The target is a glycerophosphodiester phosphodiesterase from Streptomyces scabiei.

Target sequence: MRTVTAVAHRGAPYLHRENTLDSLRAGLGLGADAVEFDVRTTRDGVPVLLHDSTLDRLWKVERPLSALSAAELSGLTAGGVPTLADALLATGDSRVMVDLPGAVNRRAVRRVLDVVREHEAEERVYYSADPPTLLAVRAATSWLLYTTEAAEKVKQEDMSG

Starting binder sequence: MELRLVYDKKRDYWVLLSPKGQKRVIFFASDAPVEEVEKVAKKIAEKIKKQLGLKEVTVKVEQ

In silico complex, binder last:
């Protein structure tokens, strides 16, 4: 049986600001099978939802995310930028596609994977990124999730992409 | 309101675009035929109609 997987891009950016919790909830409310959002890390290593390397376009803050701690980010955006942890909680048991834009070092990949593991979300999170970043995710995943069952499940769920 | 179902050749999938084409609303991570994608897109359009309180929302397949 063939299935069509509808993925809500950055949530529902037609209805709400992209990559916000309201956007993610609205995207699921549209009947999407999964939501996709972008993840970058703050200066102090906290994964948060943001596509651009700077906060200018969406939040009118002309600062690179990499120069801000999570606390500074929250202050400058009135708590409007969700953490990955917030997004995993807000999406419940729904499938999510985590996009890792740009060049992502191994430490940042590990931070993302750690949050996913801490929320027991490994079986519902799918990764999207440029090939070098995907190789880093796959290497770190096989390091942390060295089970055949987990690898098979991720492969099967990711075939929609 | 008319949503646009368009094939994104760069990404190799179908995408449902906002009426003006500026926003990607839904992408379809599937190799299913367009007819099956359109069925799902129309169900999503019905939900958008309800959420926005619109009289009608349609889907136009652009190939």
């Amino acid at each position: 049986m063939r299935t069509v997987t509808a993925v809500a891009h950055r949530g529902a950016p037609y209805l709400h600001r992209e990559n916000t919790l309201d956007s993610l909830r609205a995207g699921l409310g549209l009947g999407a099978d999964a939501v996709e959002f972008d993840v970058r890390t703050t200066r102090d290593g906290v994964p948060v939802l943001l596509h651009d390397s700077t906060l200018d376009r969406l939040w009118k803050v002309e600062r690179p995310l990499s120069a801000l701690s999570a606390a500074e980010l929250s202050g400058l955006t009135a708590g409007g930028v969700p953490t990955l942890a917030d997004a995993l909680l807000a999406t419940g048991d729904s499938r999510v596609m985590v996009d890792l834009p740009g060049a992502v070092n191994r430490r940042a990949v590990r931070r993302v994977l750690d949050v996913v593991r801490e929320h027991e979300a490994e079986e519902r999170v799918y990764y999207s990124a440029d090939p070098p970043t995907l190789l880093a995710v796959r290497a770190a995943t096989s390091w942390l999730l060295y089970t055949t069952e987990a690898a098979e499940k991720v492969k099967q769920e990711d075939m929609s992409g | 309101m008319e949503l646009r179902l368009v094939y994104d050749k760069k990404r190799d999938y179908w995408v449902l675009l906002s009426p003006k084409g500026q926003k990607r609303v839904i992408f379809f991570a599937s190799d299913a035929p367009v007819e099956e994608v359109e069925k799902v897109a129309k169900k999503i359009a019905e939900k958008i109609k309800k959420q926005l309180g619109l009289k009608e929302v349609t889907v136009k397949v652009e190939q």

All structures and binding outcomes described here come from computation, and none is an experimental measurement.

The binder mutation Lys47→Trp ranks lower than the starting design. Lys47 lies in the binder's helix and packs against target Leu30, whereas the tryptophan variant has no reliably modelled binding mode. A rigid indole may be too bulky for a site that accommodates a slender, flexible chain.

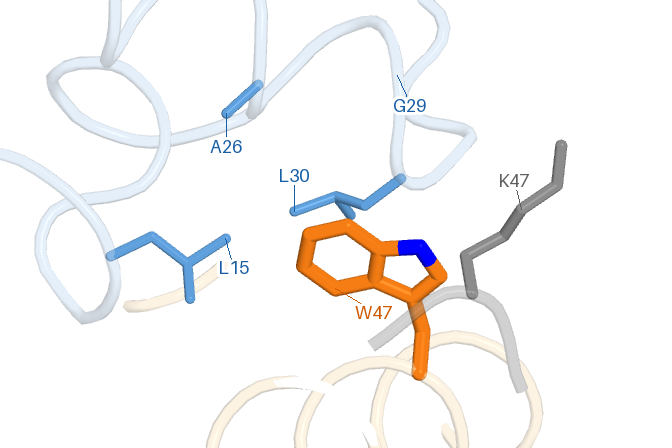
Lys47→Trp beside target Leu15, Ala26, Gly29 and Leu30, with the old side chain in gray, the new one in orange and target residues in blue. In every panel, a dashed line is a polar contact in that particular model; the text counts only contacts that most of the models share.

Lys47→Arg leaves predicted affinity essentially unchanged. Arginine rests on target Leu30 as lysine does, presumably because both offer a run of methylene groups below the charged tip. The starting design remains the running best.

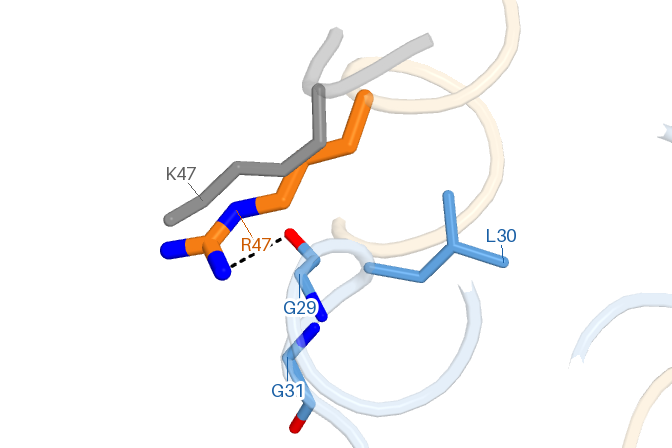
Lys47→Arg with target Gly29, Leu30 and Gly31.

The double mutation Lys20→Asn/Gln51→Ser ranks level with the running best and is not retained. Binder position 20, in a loop, makes no consistent contact with the target as either residue. In the helix, Gln51 packs against target Leu15, which the shorter serine only grazes, and binder Val37 also loses its contact with target Val4. Neither loss appears to matter much in this pose.

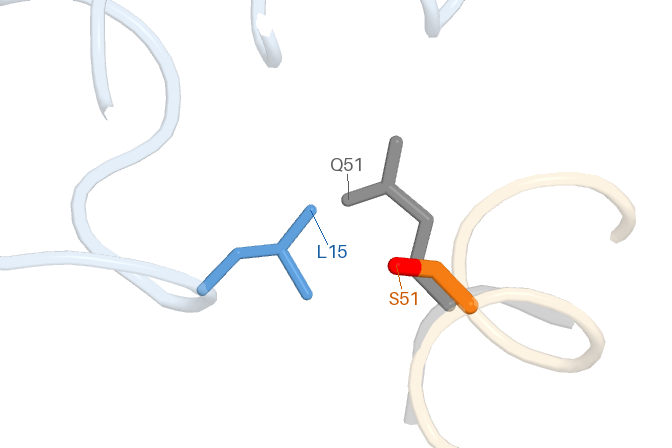
Gln51→Ser near target Leu15, with the old binder superposed on the new pose.

Gln51→Ser alone is also predicted to be neutral. Here the serine stays in contact with target Leu15, suggesting that the length and amide group of glutamine are dispensable in the starting arrangement. Gln51 is kept.

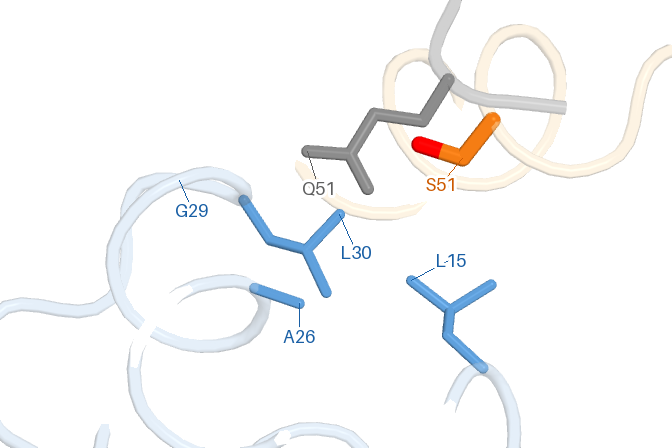
Gln51→Ser with target Leu15, Ala26, Gly29 and Leu30.

Ile26→Trp/Asp31→Trp is expected to hurt binding. Ile26, on the binder's third strand, lies against target Ala6, Val7 and Ala8, while the loop residue Asp31 only brushes target Arg2. With both tryptophans present, the binder cannot be placed with confidence. Crowding between the paired strands is a plausible cause, but the effects of the two mutations cannot be separated.

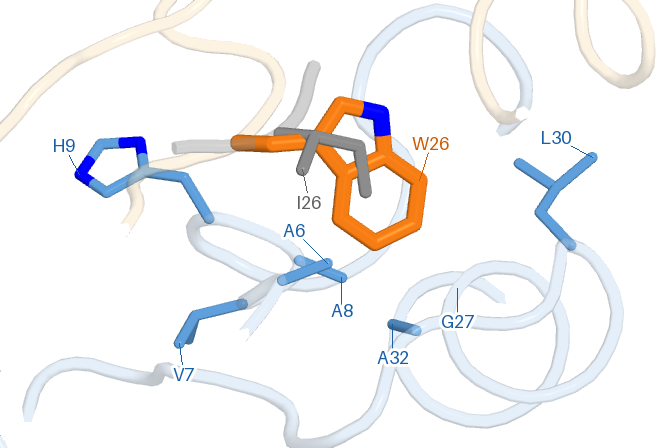
Ile26→Trp among target Ala6, Val7, Ala8, His9, Gly27, Leu30 and Ala32.

With Leu52→Asn, predicted affinity falls. Leu52 in the binder's helix packs against Tyr14 and Leu15 of a target loop, and the asparagine variant yields no dependable pose. Asparagine resembles leucine in shape, so its polar amide is probably a poor partner for these largely nonpolar side chains.

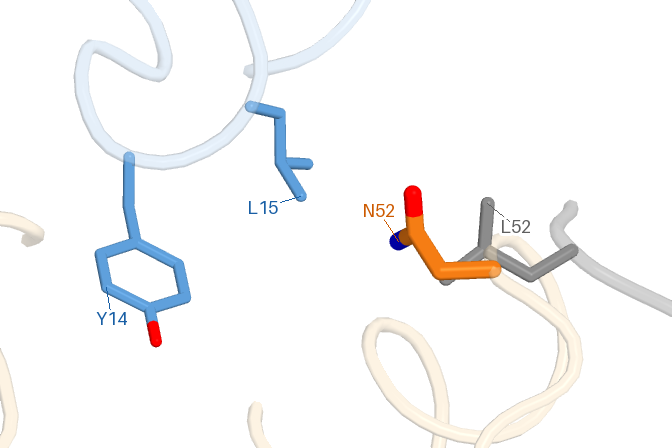
Leu52→Asn beside target Tyr14 and Leu15.

Met1→Ile makes no appreciable difference to the ranking. Both side chains, at the start of the binder's first strand, lie against target Tyr14. Either hydrophobic residue seems adequate there, and methionine stays.

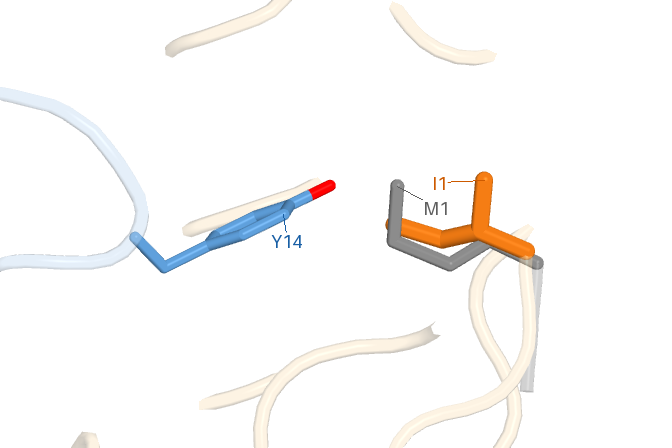
Met1→Ile next to target Tyr14.

Lys47→Val ranks about the same as the running best, which is still the starting design. Valine preserves the contact with target Leu30, although binder Val37 no longer reaches target Val4. Since lysine, arginine and valine perform alike and tryptophan ranks lower, position 47 appears to need no positive charge but to have limited room for a large ring.

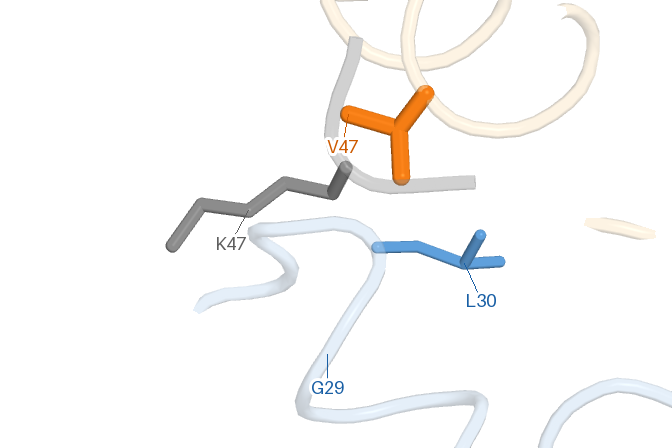
Lys47→Val with target Gly29 and Leu30.

Asp31→Asn has little effect on predicted binding and is set aside. Aspartate makes only glancing contact with target Arg2, and asparagine is similarly peripheral to target Arg2 and Lys153. The negative charge on this binder loop seems to contribute little in the starting pose.

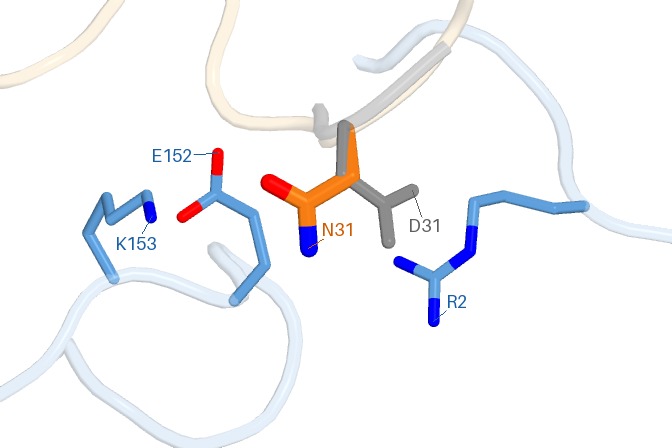
Asp31→Asn near target Arg2, Glu152 and Lys153, with the old binder superposed on the new pose.

Ile44→Ser is predicted to diminish binding. Ile44, in the binder's helix, touches target Ala6 and Leu30 only lightly, yet the serine variant has no well-defined placement on the target. Such marginal contacts hardly explain the result. Isoleucine may also brace the helix against the binder's own sheet, a role for which a small polar residue is ill suited.

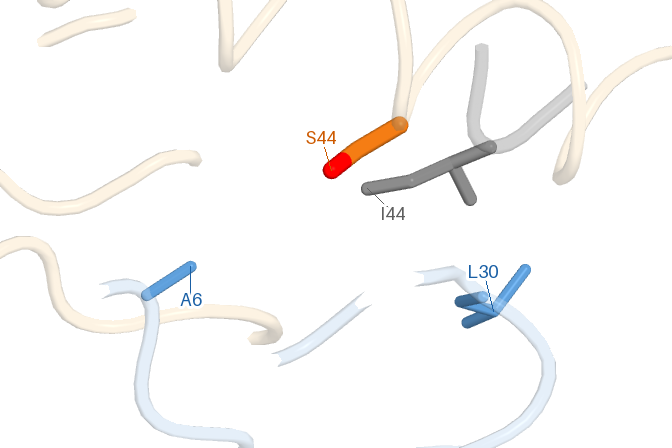
Ile44→Ser with target Ala6 and Leu30.

Leu52→Phe gives a predicted loss. The packing of leucine against target Tyr14 and Leu15 gives way to an uncertain pose, even though phenylalanine is also hydrophobic. Taken with the asparagine variant, this suggests that binder position 52 needs both a nonpolar surface and a size and shape close to those of leucine.

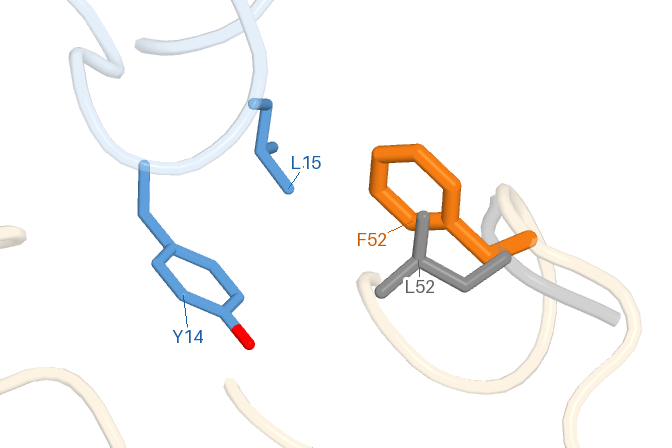
Leu52→Phe beside target Tyr14 and Leu15.

Ala29→Val ranks higher and becomes the running best. This binder residue sits in the loop just after the third strand, and its backbone hydrogen-bonds to that of target Thr5 both before and after the mutation. The contacts therefore do not account for the gain. One possibility is that β-branched valine favors the extended backbone needed for strand pairing.

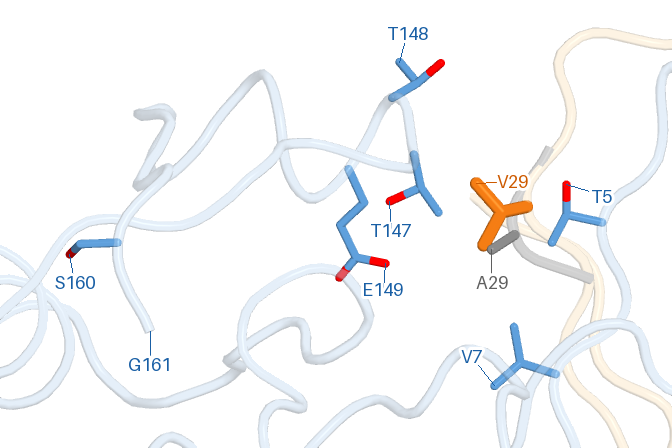
Ala29→Val with target Thr5, Val7, Thr147, Thr148, Glu149, Ser160 and Gly161.

Arg24→Ile, added to the Val29 design, produces a large predicted gain and is carried forward. Arg24, on the binder's third strand, packs against target His9, whereas Ile24 forms a backbone hydrogen bond with that residue, taking over from binder Val25. The pose shifts accordingly. Binder Lys23 now packs against His9 and hydrogen-bonds to it through the backbone, Val25 meets target Ala6, and Ile26 gives up its packing on target Ala6 and Val7.

These changes are consistent with the binder's strand sliding by one residue along the target's. Because successive side chains point to opposite faces of a sheet, such a slide gives them new partners: binder Phe27, originally against target Val7, His9, Glu36 and Met97, now lies on Val4 and Ala6. The preference of isoleucine for strands may stabilize this register, and the benefit probably comes from the rearrangement as a whole.

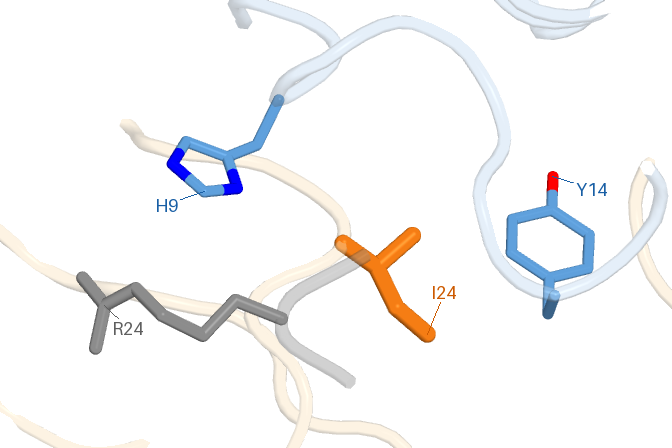
Arg24→Ile with target His9 and Tyr14.

Phe27→Leu/Val29→Ala is predicted to boost binding further, and both mutations enter the running best. Leu27 covers target Val4 and Ala6 as the phenylalanine did. In the shifted pose Val29 merely skims target Thr3, and the restored alanine skims Thr3 and Val4. Binder Phe28 gains packing against target Thr5, while Val25 loses its contact with target Ala6, Ser30 its backbone hydrogen bond with target Thr3, and Pro33 its contact with target Arg2. The earlier advantage of Val29 may have been specific to the original register, although this variant alone cannot assign credit to either mutation.

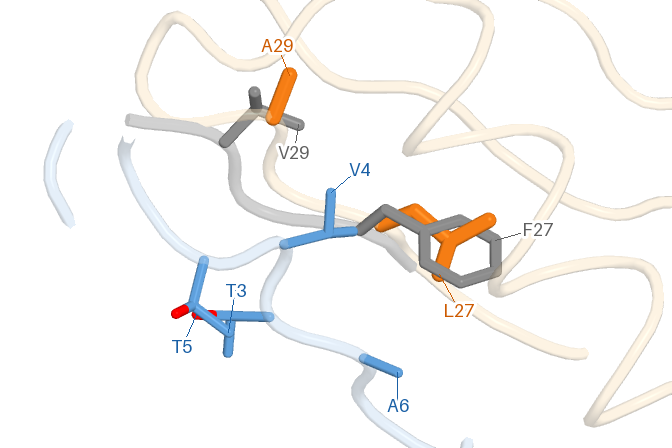
Phe27→Leu/Val29→Ala along target Thr3, Val4, Thr5 and Ala6.

Predicted affinity falls sharply with Phe28→Arg. Phe28, on the binder's third strand, forms a backbone hydrogen bond with target Thr5 and lays its ring against target Thr5, Val7 and Met97. Arginine keeps the hydrogen bond but none of this packing. In the binder's helix, Ile44 loses target Leu30, and Gln51 loses its hydrogen bonds to target Tyr14 and the backbone of Ala26. New contacts from binder Ser30 and Pro33 to the target's N-terminal residues do not compensate. The mostly nonpolar patch appears to need a hydrophobic partner, which may also help keep the helix seated.

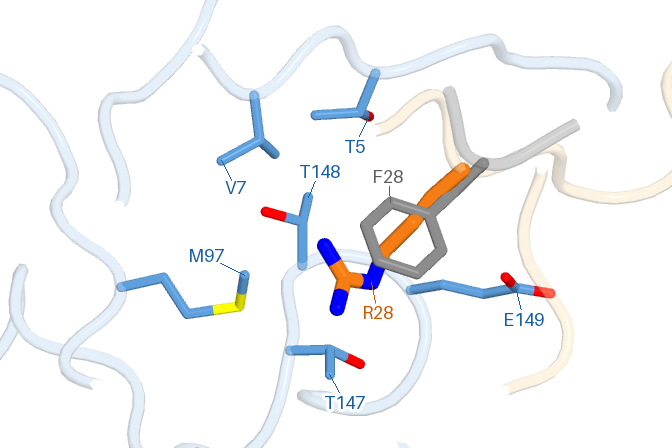
Phe28→Arg with target Thr5, Val7, Met97, Thr147, Thr148 and Glu149.

Leu27→Phe ranks on a par with the running best, so leucine is retained. Either residue packs against target Val4 and Ala6. With phenylalanine, binder Val25 regains target Ala6 and Phe28 loses its packing on target Thr5. Since the two residues perform alike when Ala29 is present, the gain from the earlier double mutation probably owes more to Val29→Ala.

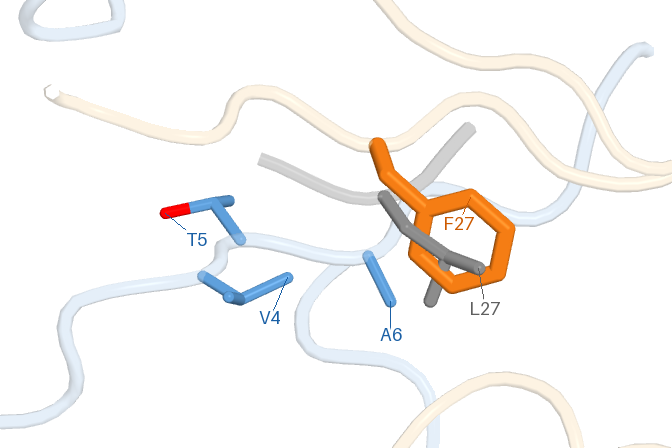
Leu27→Phe with target Val4, Thr5 and Ala6.

The best design overall carries Arg24→Ile/Phe27→Leu, with position 29 back at alanine. It ranks far higher than the starting design, and its interface is predicted with confidence.

Final binder sequence: MELRLVYDKKRDYWVLLSPKGQKIVILFASDAPVEEVEKVAKKIAEKIKKQLGLKEVTVKVEQ

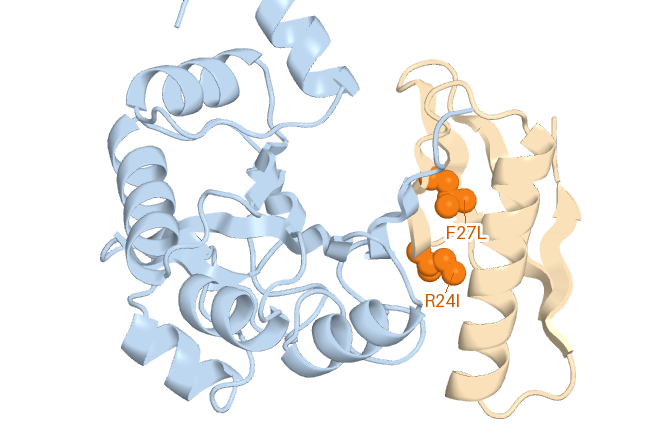
The final complex, with the target in pale blue, the binder in pale orange and the side chains that differ from the start as orange spheres.

The predictions favor a binder that pairs an edge strand with the target's N-terminal strand, with backbone hydrogen bonds from binder Ile24, Ile26 and Phe28 to target His9, Val7 and Thr5, respectively. Isoleucine is preferred to arginine at position 24, where it also packs against target Pro13 and Tyr14. Position 28 calls for a large hydrophobic side chain over target Val7 and Met97, and position 27 accepts leucine or phenylalanine over target Val4 and Ala6. In this register, alanine appears preferable to valine at position 29.

The binder's helix supplies the other part of the modelled interface. Glu36 and Val40 meet target Val4, Ile44, Lys47 and Ile48 cover target Leu30, and Ile48 and Leu52 lie against target Tyr14, so medium-sized aliphatic side chains look best suited to positions 44, 48 and 52. Binder Gln51 hydrogen-bonds to target Tyr14 and the Ala26 backbone, and binder Asp31 forms a salt bridge with target Arg2. Substitutions at 51 and 31 were tolerated in the original pose, but that tolerance may not extend to the final one.

The predictions argue most strongly against arginine at binder position 28. On the evidence of the original pose, they also disfavor serine at 44, tryptophan at 47, asparagine or phenylalanine at 52, and the combination of tryptophans at 26 and 31.